# Shaping a Minibinder for an EfeO-Type Cupredoxin-Like Domain

The target is an EfeO-type cupredoxin-like domain-containing protein from the Terrabacteria group.

Target sequence: MNKVEITVDGGYKPSEVKVKVGEPVKLVFNRISDKGCLDQLNIPALNVKQQDLPLNEPQEFELDTSKAGEVDFACGMNMFKGKVVIE

Starting binder sequence: DKDYEAKKEYNEFVYNFFKQMDMISYKIKTENKKLKKFYFKKMKNIIESMVLLYKESQKKAPSKKIKRFARRLYLKAHRMGMKEFKKQKKIAYA

Co-folded model of the target and the binder:
């Protein structure tokens, strides 16, 4: 299982991640500051809707990488955005 | 085309910003004193988010034309947000 860490600190770092189709991936969102409205996360493809990101408590999400494509994620207010590219 | 998609994206950001400002302003007016302070802090956070996103738009804009469009749009939204923030500060700490 490949872990891909996204640091949440006034934005997503990184905001774009590339992963290989067919390789198991776990996204890890680690919110390390109160900067911006990044206290909640949306991942529509996973039916994650306004899920809390507690400070310094990493939240993990398994991706289905069986098909090439893009998985969009955004803050709870859909202001900060990012994506995972499966290719 | 990239200019069209960027303008659409920036308009969506600003639309969502005002939508959240409206909801939070309503909460500040209608909630108890403790929750008023919580929502006022949340309003401060979304105004800060607009500043962060403005800076990002100036780095990522696909053309000078779109850079200027984003500047006008975001600075106007930020100015309106700051006006509301100052108004709500009095209500939240009344």
């Amino acid at each position: 299982m490949n872990k891909v860490e996204i640091t949440v600190d006034g934005g997503y770092k990184p905001s774009e991640v590339k992963v290989k189709v067919g390789e198991p991936v776990k996204l890890v969102f680690n919110r390390i500051s109160d900067k911006g409205c990044l206290d909640q996360l949306n991942i529509p493809a996973l039916n994650v809707k306004q899920q809390d990101l507690p400070l310094n408590e990493p939240q993990e999400f398994e991706l289905d990488t069986s098909k090439a494509g893009e998985v969009d994620f955004a803050c709870g207010m859909n202001m900060f955005k990012g994506k995972v590219v499966i290719e | 085309d990239k200019d069209y998609e960027a303008k659409k994206e920036y308009n969506e950001f600003v639309y969502n910003f005002f939508k959240q400002m409206d909801m939070i302003s309503y909460k500040i007016k209608t909630e108890n004193k403790k929750l008023k302070k919580f929502y006022f802090k949340k309003m401060k956070n979304i105004i800060e988010s607009m500043v962060l996103l403005y800076k990002e738009s100036q780095k990522k804009a696909p053309s000078k034309k779109i850079k200027r469009f984003a500047r006008r749009l975001y600075l106007k939204a930020h100015r309106m947000g700051m006006k509301e923030f100052k108004k709500q500060k009095k209500i939240a700490y009344a």

Every structure and outcome here is a computed prediction, and none has been confirmed by experiment.

## Round 1: Q20N

Does Q20N give the target a stronger partner than the starting design? Yes, a stronger one is predicted.

On the binder's first helix, Gln20 rests against target Met77. Asn20 keeps that contact and adds a hydrogen bond to the methionine's backbone, probably because the shorter side chain positions its amide better. Binder Glu48 also gains contact with target Lys35. This variant becomes the template, the best design so far, on which we build.

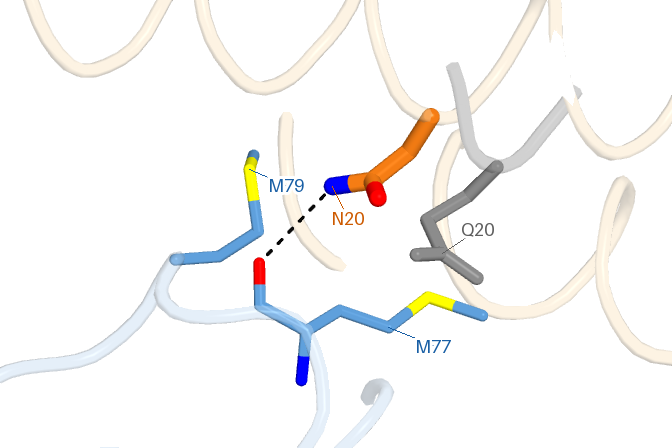
Q20N beside target Met77 and Met79, with the old side chain gray, the new one orange and target residues blue. Each close-up shows one of several predicted models, with close polar atoms joined by dashes; the discussion ignores those that don't recur across predictions.

## Round 2: F13L

Would you call F13L better, worse or a tie? Better, by prediction.

Binder Phe13, on the first helix, only grazes target Met79 and Lys81. Leu13 settles against Met79, which binder Met50 now reaches too. A branched aliphatic side chain seems to fit this methionine better than a flat ring. Leu13 joins the template.

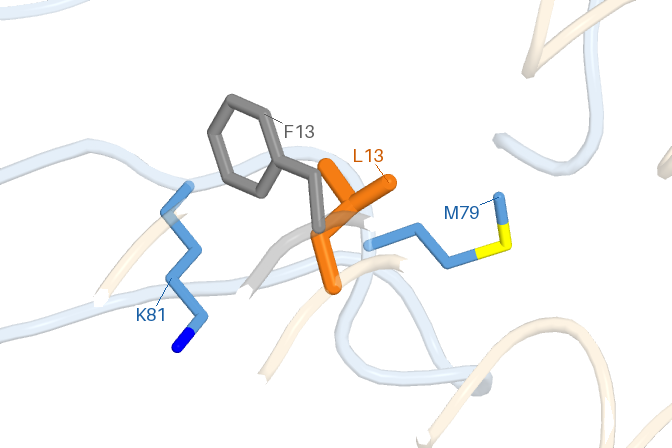
F13L with target Met79 and Lys81.

## Round 3: D3Y/I46L/M50F/K67R

What's the verdict on D3Y/I46L/M50F/K67R? Neutral, with predicted binding about the same.

Binder positions 3 and 67 make no lasting target contact in either version. On the second helix, position 46 still meets target Met77 and Met79, and position 50 still meets Met79. Binder Lys42 gains packing against target Met77, and binder Ser49 against target Cys37, without any net benefit. The template stays.

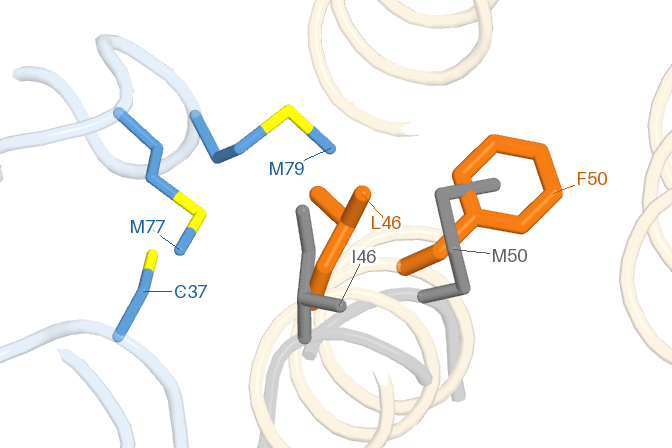
I46L and M50F with target Cys37, Met77 and Met79.

## Round 4: L52K

Does L52K make a stronger partner than the template? No, it is modelled as weaker.

Binder Leu52, on the second helix, lies against target Gly10 and Phe80. Lysine keeps both contacts and hydrogen bonds to the Gly10 backbone, but binder Glu48 loses its bond to the backbone of target Gly36. That loss, together with the cost of placing a charge beside an aromatic patch, may outweigh the new bond.

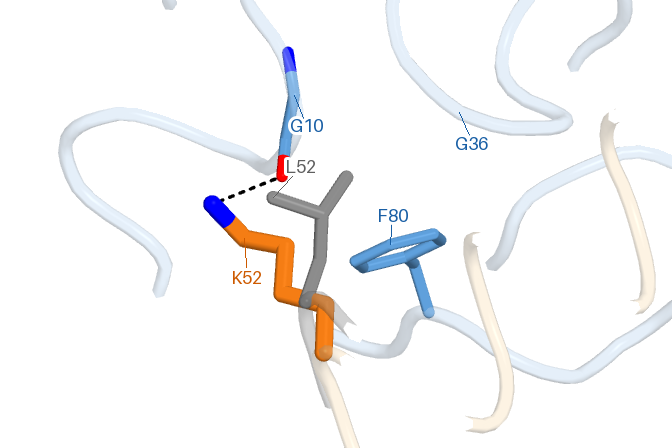
L52K with target Gly10, Gly36 and Phe80.

## Round 5: I46L

How would you tag I46L alone: better, worse or tie? The prediction is better.

Binder residue 46 touches target Met77 and Met79 either way, so look at its surroundings. Binder Ile24 and Lys42 now reach target Met77, and binder Lys41 forms a salt bridge with target Asp34. Moving the side chain's branch outward may let the helices seat more closely. It also appears that the other substitutions in round 3 collectively masked this benefit. We keep Leu46.

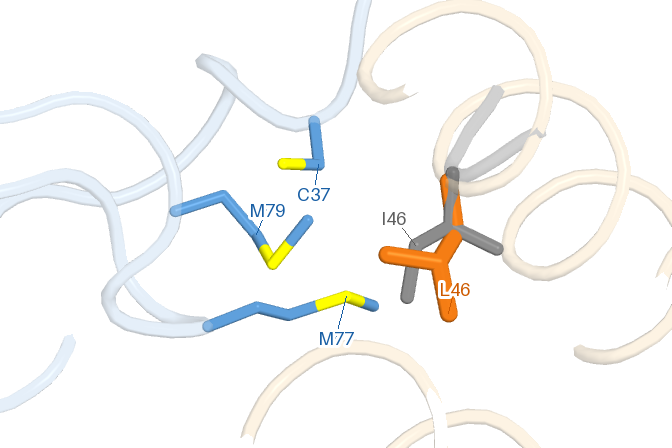
I46L with target Cys37, Met77 and Met79.

## Round 6: N16L/I24L/K29L/K83R

How should we judge N16L/I24L/K29L/K83R? Favorably: predicted binding improves.

On the binder's first helix, position 16 trades a hydrogen bond to the backbone of target Asn78 for packing against that residue. Position 24 stays on target Met77, while positions 29 and 83 have no stable target contact. Leucine's preference for helices may help, but we cannot credit any single substitution. All four enter the template.

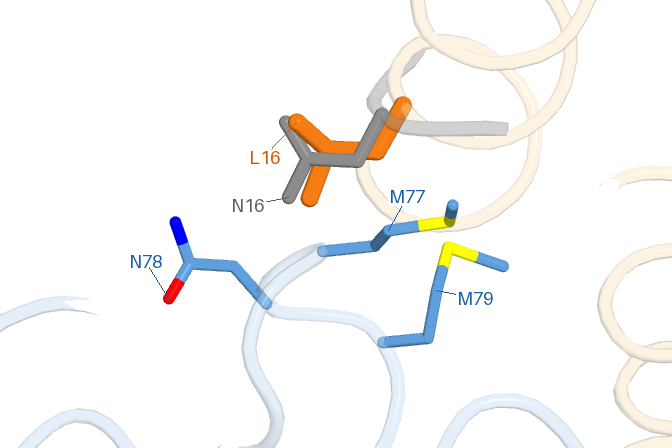
N16L with target Met77, Asn78 and Met79.

## Round 7: S49D

Does the target get a stronger partner from S49D? No, a weaker one is expected.

Binder Ser49, on the second helix, hydrogen bonds to the backbone of target Cys37 and touches target Phe80. Aspartate retains both and also presses against target Gly36 and Met79. Meanwhile, Met79 loses binder Phe17 and gains binder Leu16. The likely trouble is a carboxylate shedding water to enter a snug, largely nonpolar site.

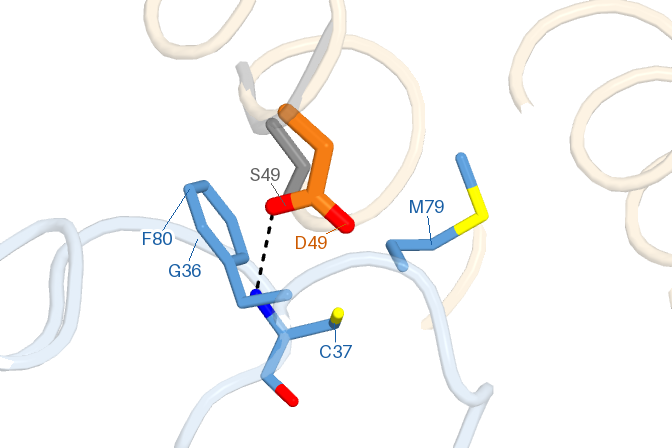
S49D with target Gly36, Cys37, Met79 and Phe80.

## Round 8: L16S/F17I/L46Q/L52M

Is L16S/F17I/L46Q/L52M better, worse or a tie? Far worse, as computed.

Binder Ser16 hardly reaches target Asn78, although binder Ile17 still meets target Met79. Binder position 46 loses target Met77, positions 48 and 52 lose target Lys35, and the bridge from binder Lys41 to target Asp34 disappears. Binder Ser49 does gain target Met79. Replacing leucines plausibly loosens the whole face, though we cannot apportion the blame.

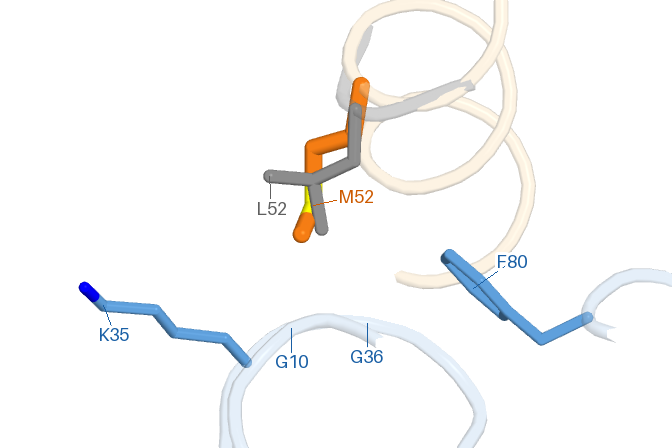
L52M with target Gly10, Lys35, Gly36 and Phe80.

## Round 9: L52V

What's your verdict on L52V? Unfavorable, with weaker predicted binding.

Binder Leu52 now spans target Gly10, Lys35 and Phe80, whereas valine reaches only Phe80. Both side chains are hydrophobic, which suggests that this position needs leucine's length as well as its nonpolar character.

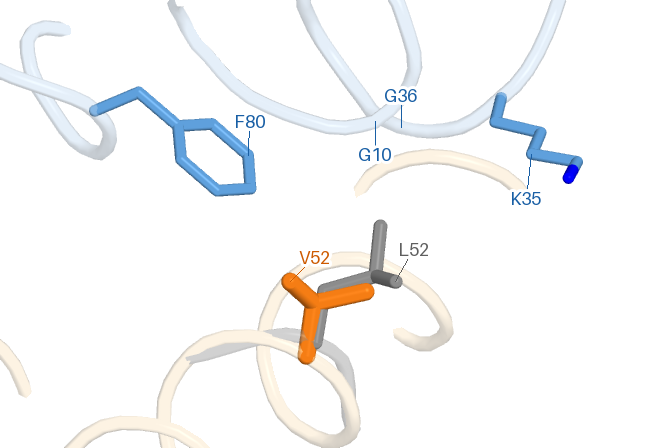
L52V with target Gly10, Lys35, Gly36 and Phe80.

## Round 10: L52K

On the current template, does L52K yield a stronger partner? No, a far weaker one is predicted.

Binder Lys52 again bonds to the backbone of target Gly10 and lies against Gly10 and Phe80. This time, binder positions 48 and 52 both lose contact with target Lys35. Repulsion between the lysines could contribute, and this template has packing there to lose, which may explain the larger penalty.

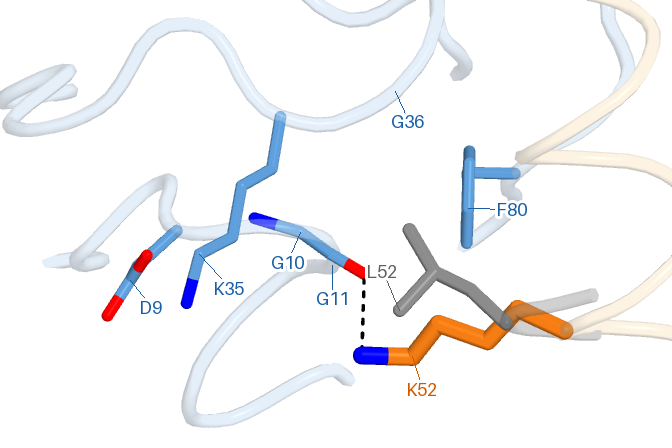
L52K amid target Asp9, Gly10, Lys35 and Phe80.

## Round 11: L16Y/N20L/E48W/L53Y

Which tag fits L16Y/N20L/E48W/L53Y: better, worse or tie? Far worse, in the prediction.

The variant cannot be placed reliably on the target, so we can reason only from the template. There, binder Asn20 and Glu48 bond to the backbones of target Met77 and Gly36, binder Leu16 meets target Asn78, and binder Leu53 covers target Met79 and Phe80. Lost hydrogen bonds and crowding by rings are both possible causes.

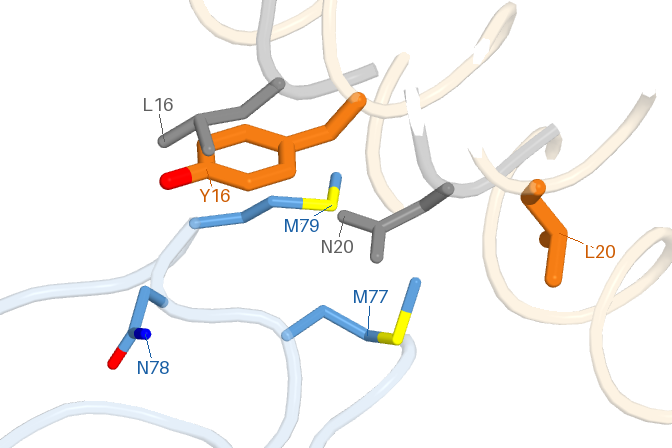
L16Y and N20L with target Met77, Asn78 and Met79.

## Round 12: E48Q

Where does the verdict fall on E48Q? Neutral: computed binding is essentially unchanged.

On the binder's second helix, Gln48 does what Glu48 does, leaning on target Lys35 and bonding to the backbone of target Gly36. Reach and hydrogen bonding apparently matter more than charge here. The template keeps Glu48.

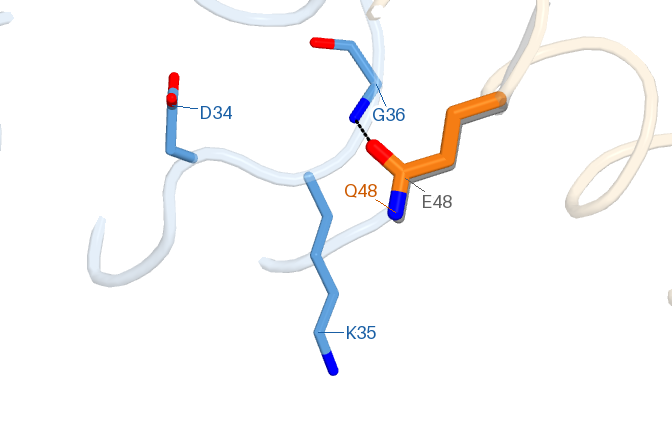
E48Q with target Asp34, Lys35 and Gly36.

## Round 13: K2N/E48D/L52F/R83K

Would K2N/E48D/L52F/R83K offer the target a stronger partner? No, it is predicted to be weaker.

Binder positions 2 and 83 have no persistent target contact before or after. Binder Phe52 keeps leucine's contacts and adds target Gly36, but binder Asp48 lets go of target Lys35 and Gly36, and binder Asn45 stops packing against Gly36. Aspartate may be too short, or the ring may displace its neighbors; this round cannot separate the two.

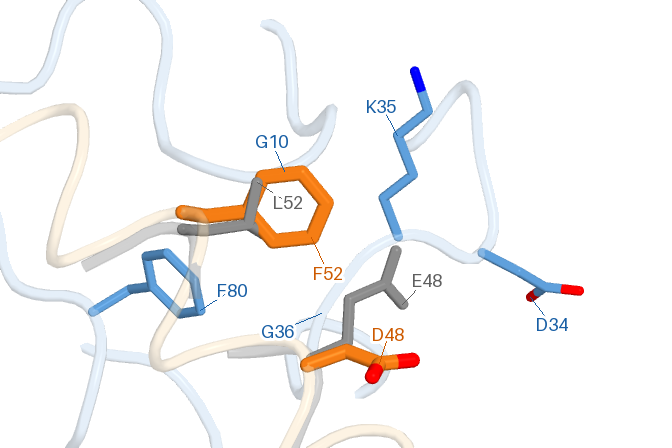
L52F and E48D with target Gly10, Lys35, Gly36 and Phe80.

## Round 14: L53Y

Better, worse or a tie for L53Y? The modelled result is far worse.

Binder Leu53, on the second helix, sits against target Met79 and Phe80. Tyrosine keeps those contacts and hydrogen bonds to both backbones, while binder Leu46 gains target Cys37. However, binder Leu16, Asn45 and Glu48 lose their packing against target Asn78, Gly36 and Lys35, respectively. Accommodating the larger ring seems to disturb the fit elsewhere.

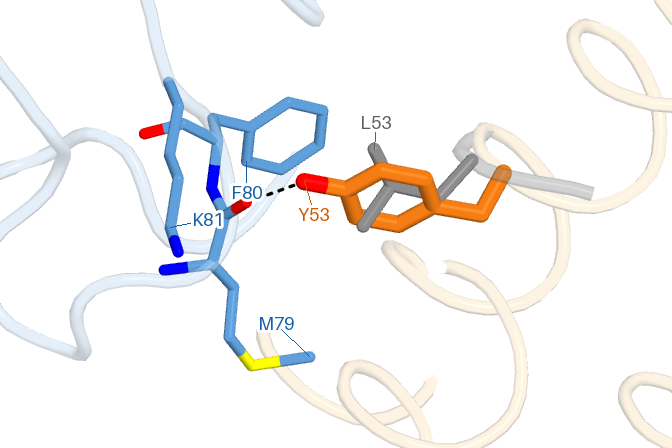
L53Y with target Met79, Phe80 and Lys81.

## Round 15: L24F/L46F/E48Q/S49V

What verdict would you give L24F/L46F/E48Q/S49V? Strongly unfavorable, with far weaker binding predicted.

No dependable bound arrangement emerges, so new contacts cannot explain the result. In the template, binder Leu24 and Leu46 share target Met77, and rings might crowd it. Valine also lacks the hydroxyl that suits binder Ser49 to the backbone of target Cys37. E48Q, neutral alone, is the least likely cause.

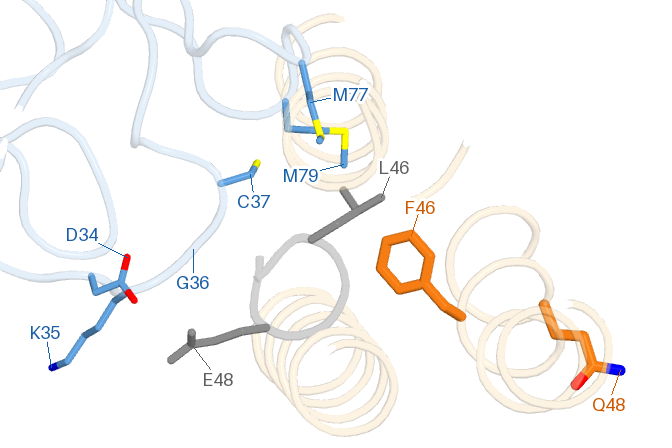
L46F and E48Q, laid onto the template's pose, with target Lys35, Gly36, Met77 and Met79.

## Round 16: L13Y/N45Y/L46Y/L52W

Does L13Y/N45Y/L46Y/L52W produce a stronger partner? No, a far weaker one is expected.

In the template, binder Asn45 bonds to the backbone of target Gly36, while the replaced leucines cover target Gly10, Lys35, Met77, Met79 and Phe80. The variant's placement is too uncertain to read contacts from. These bulky aromatics may simply not fit against the target's loops.

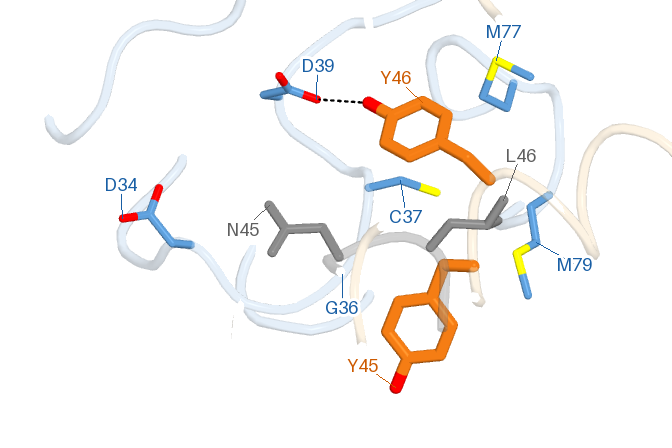
L46Y and N45Y with target Gly36, Cys37, Met77 and Met79.

## Round 17: E48Y

What's the verdict on E48Y? Unfavorable: predicted binding weakens.

Binder Tyr48 still rests on target Lys35 but lacks glutamate's hydrogen bond to the backbone of target Gly36. Glutamine preserves that bond and ties with the template, so its loss is a reasonable explanation.

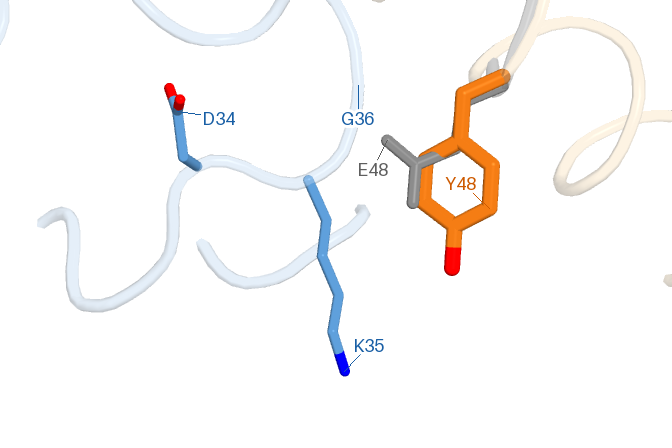
E48Y with target Asp34, Lys35 and Gly36.

## What the target wants

The best design is the template from round 6, carrying F13L/N16L/Q20N/I24L/K29L/I46L/K83R. It is predicted to bind far better than the starting design, with a confidently modelled interface.

Final binder sequence: DKDYEAKKEYNELVYLFFKNMDMLSYKILTENKKLKKFYFKKMKNLIESMVLLYKESQKKAPSKKIKRFARRLYLKAHRMGMREFKKQKKIAYA

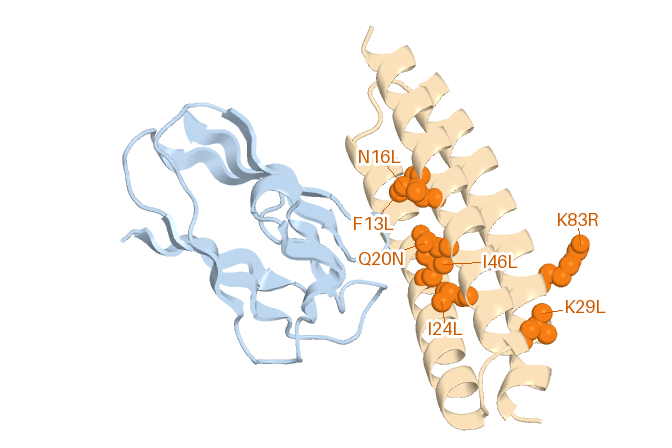
The final complex, with the target pale blue, the binder pale orange and side chains that differ from the start as orange spheres.

The predictions favor a hydrophobic face of moderate bulk around the target loop from Met77 to Phe80. Binder Leu13, Leu16, Phe17 and Leu24 supply it from the first helix, and Leu46, Leu52 and Leu53 from the second. Single substitutions support leucine at positions 13, 46, 52 and 53 over the alternatives tried alone.

They also favor polar side chains sized to meet the target's backbone: binder Asn20 for target Met77, binder Ser49 for target Cys37, and glutamate or glutamine at binder position 48 for target Gly36. Binder Asn45 also bonds to Gly36, and binder Lys41 and Lys42 pair with target Asp34 and Asp39, although no round isolates their contributions.

On the binder, the predictions argue against aspartate at 49, lysine or valine at 52, tyrosine at 48 or 53, and several new aromatic rings at the interface at once. An added hydrogen bond appears to help only when the surrounding contacts survive.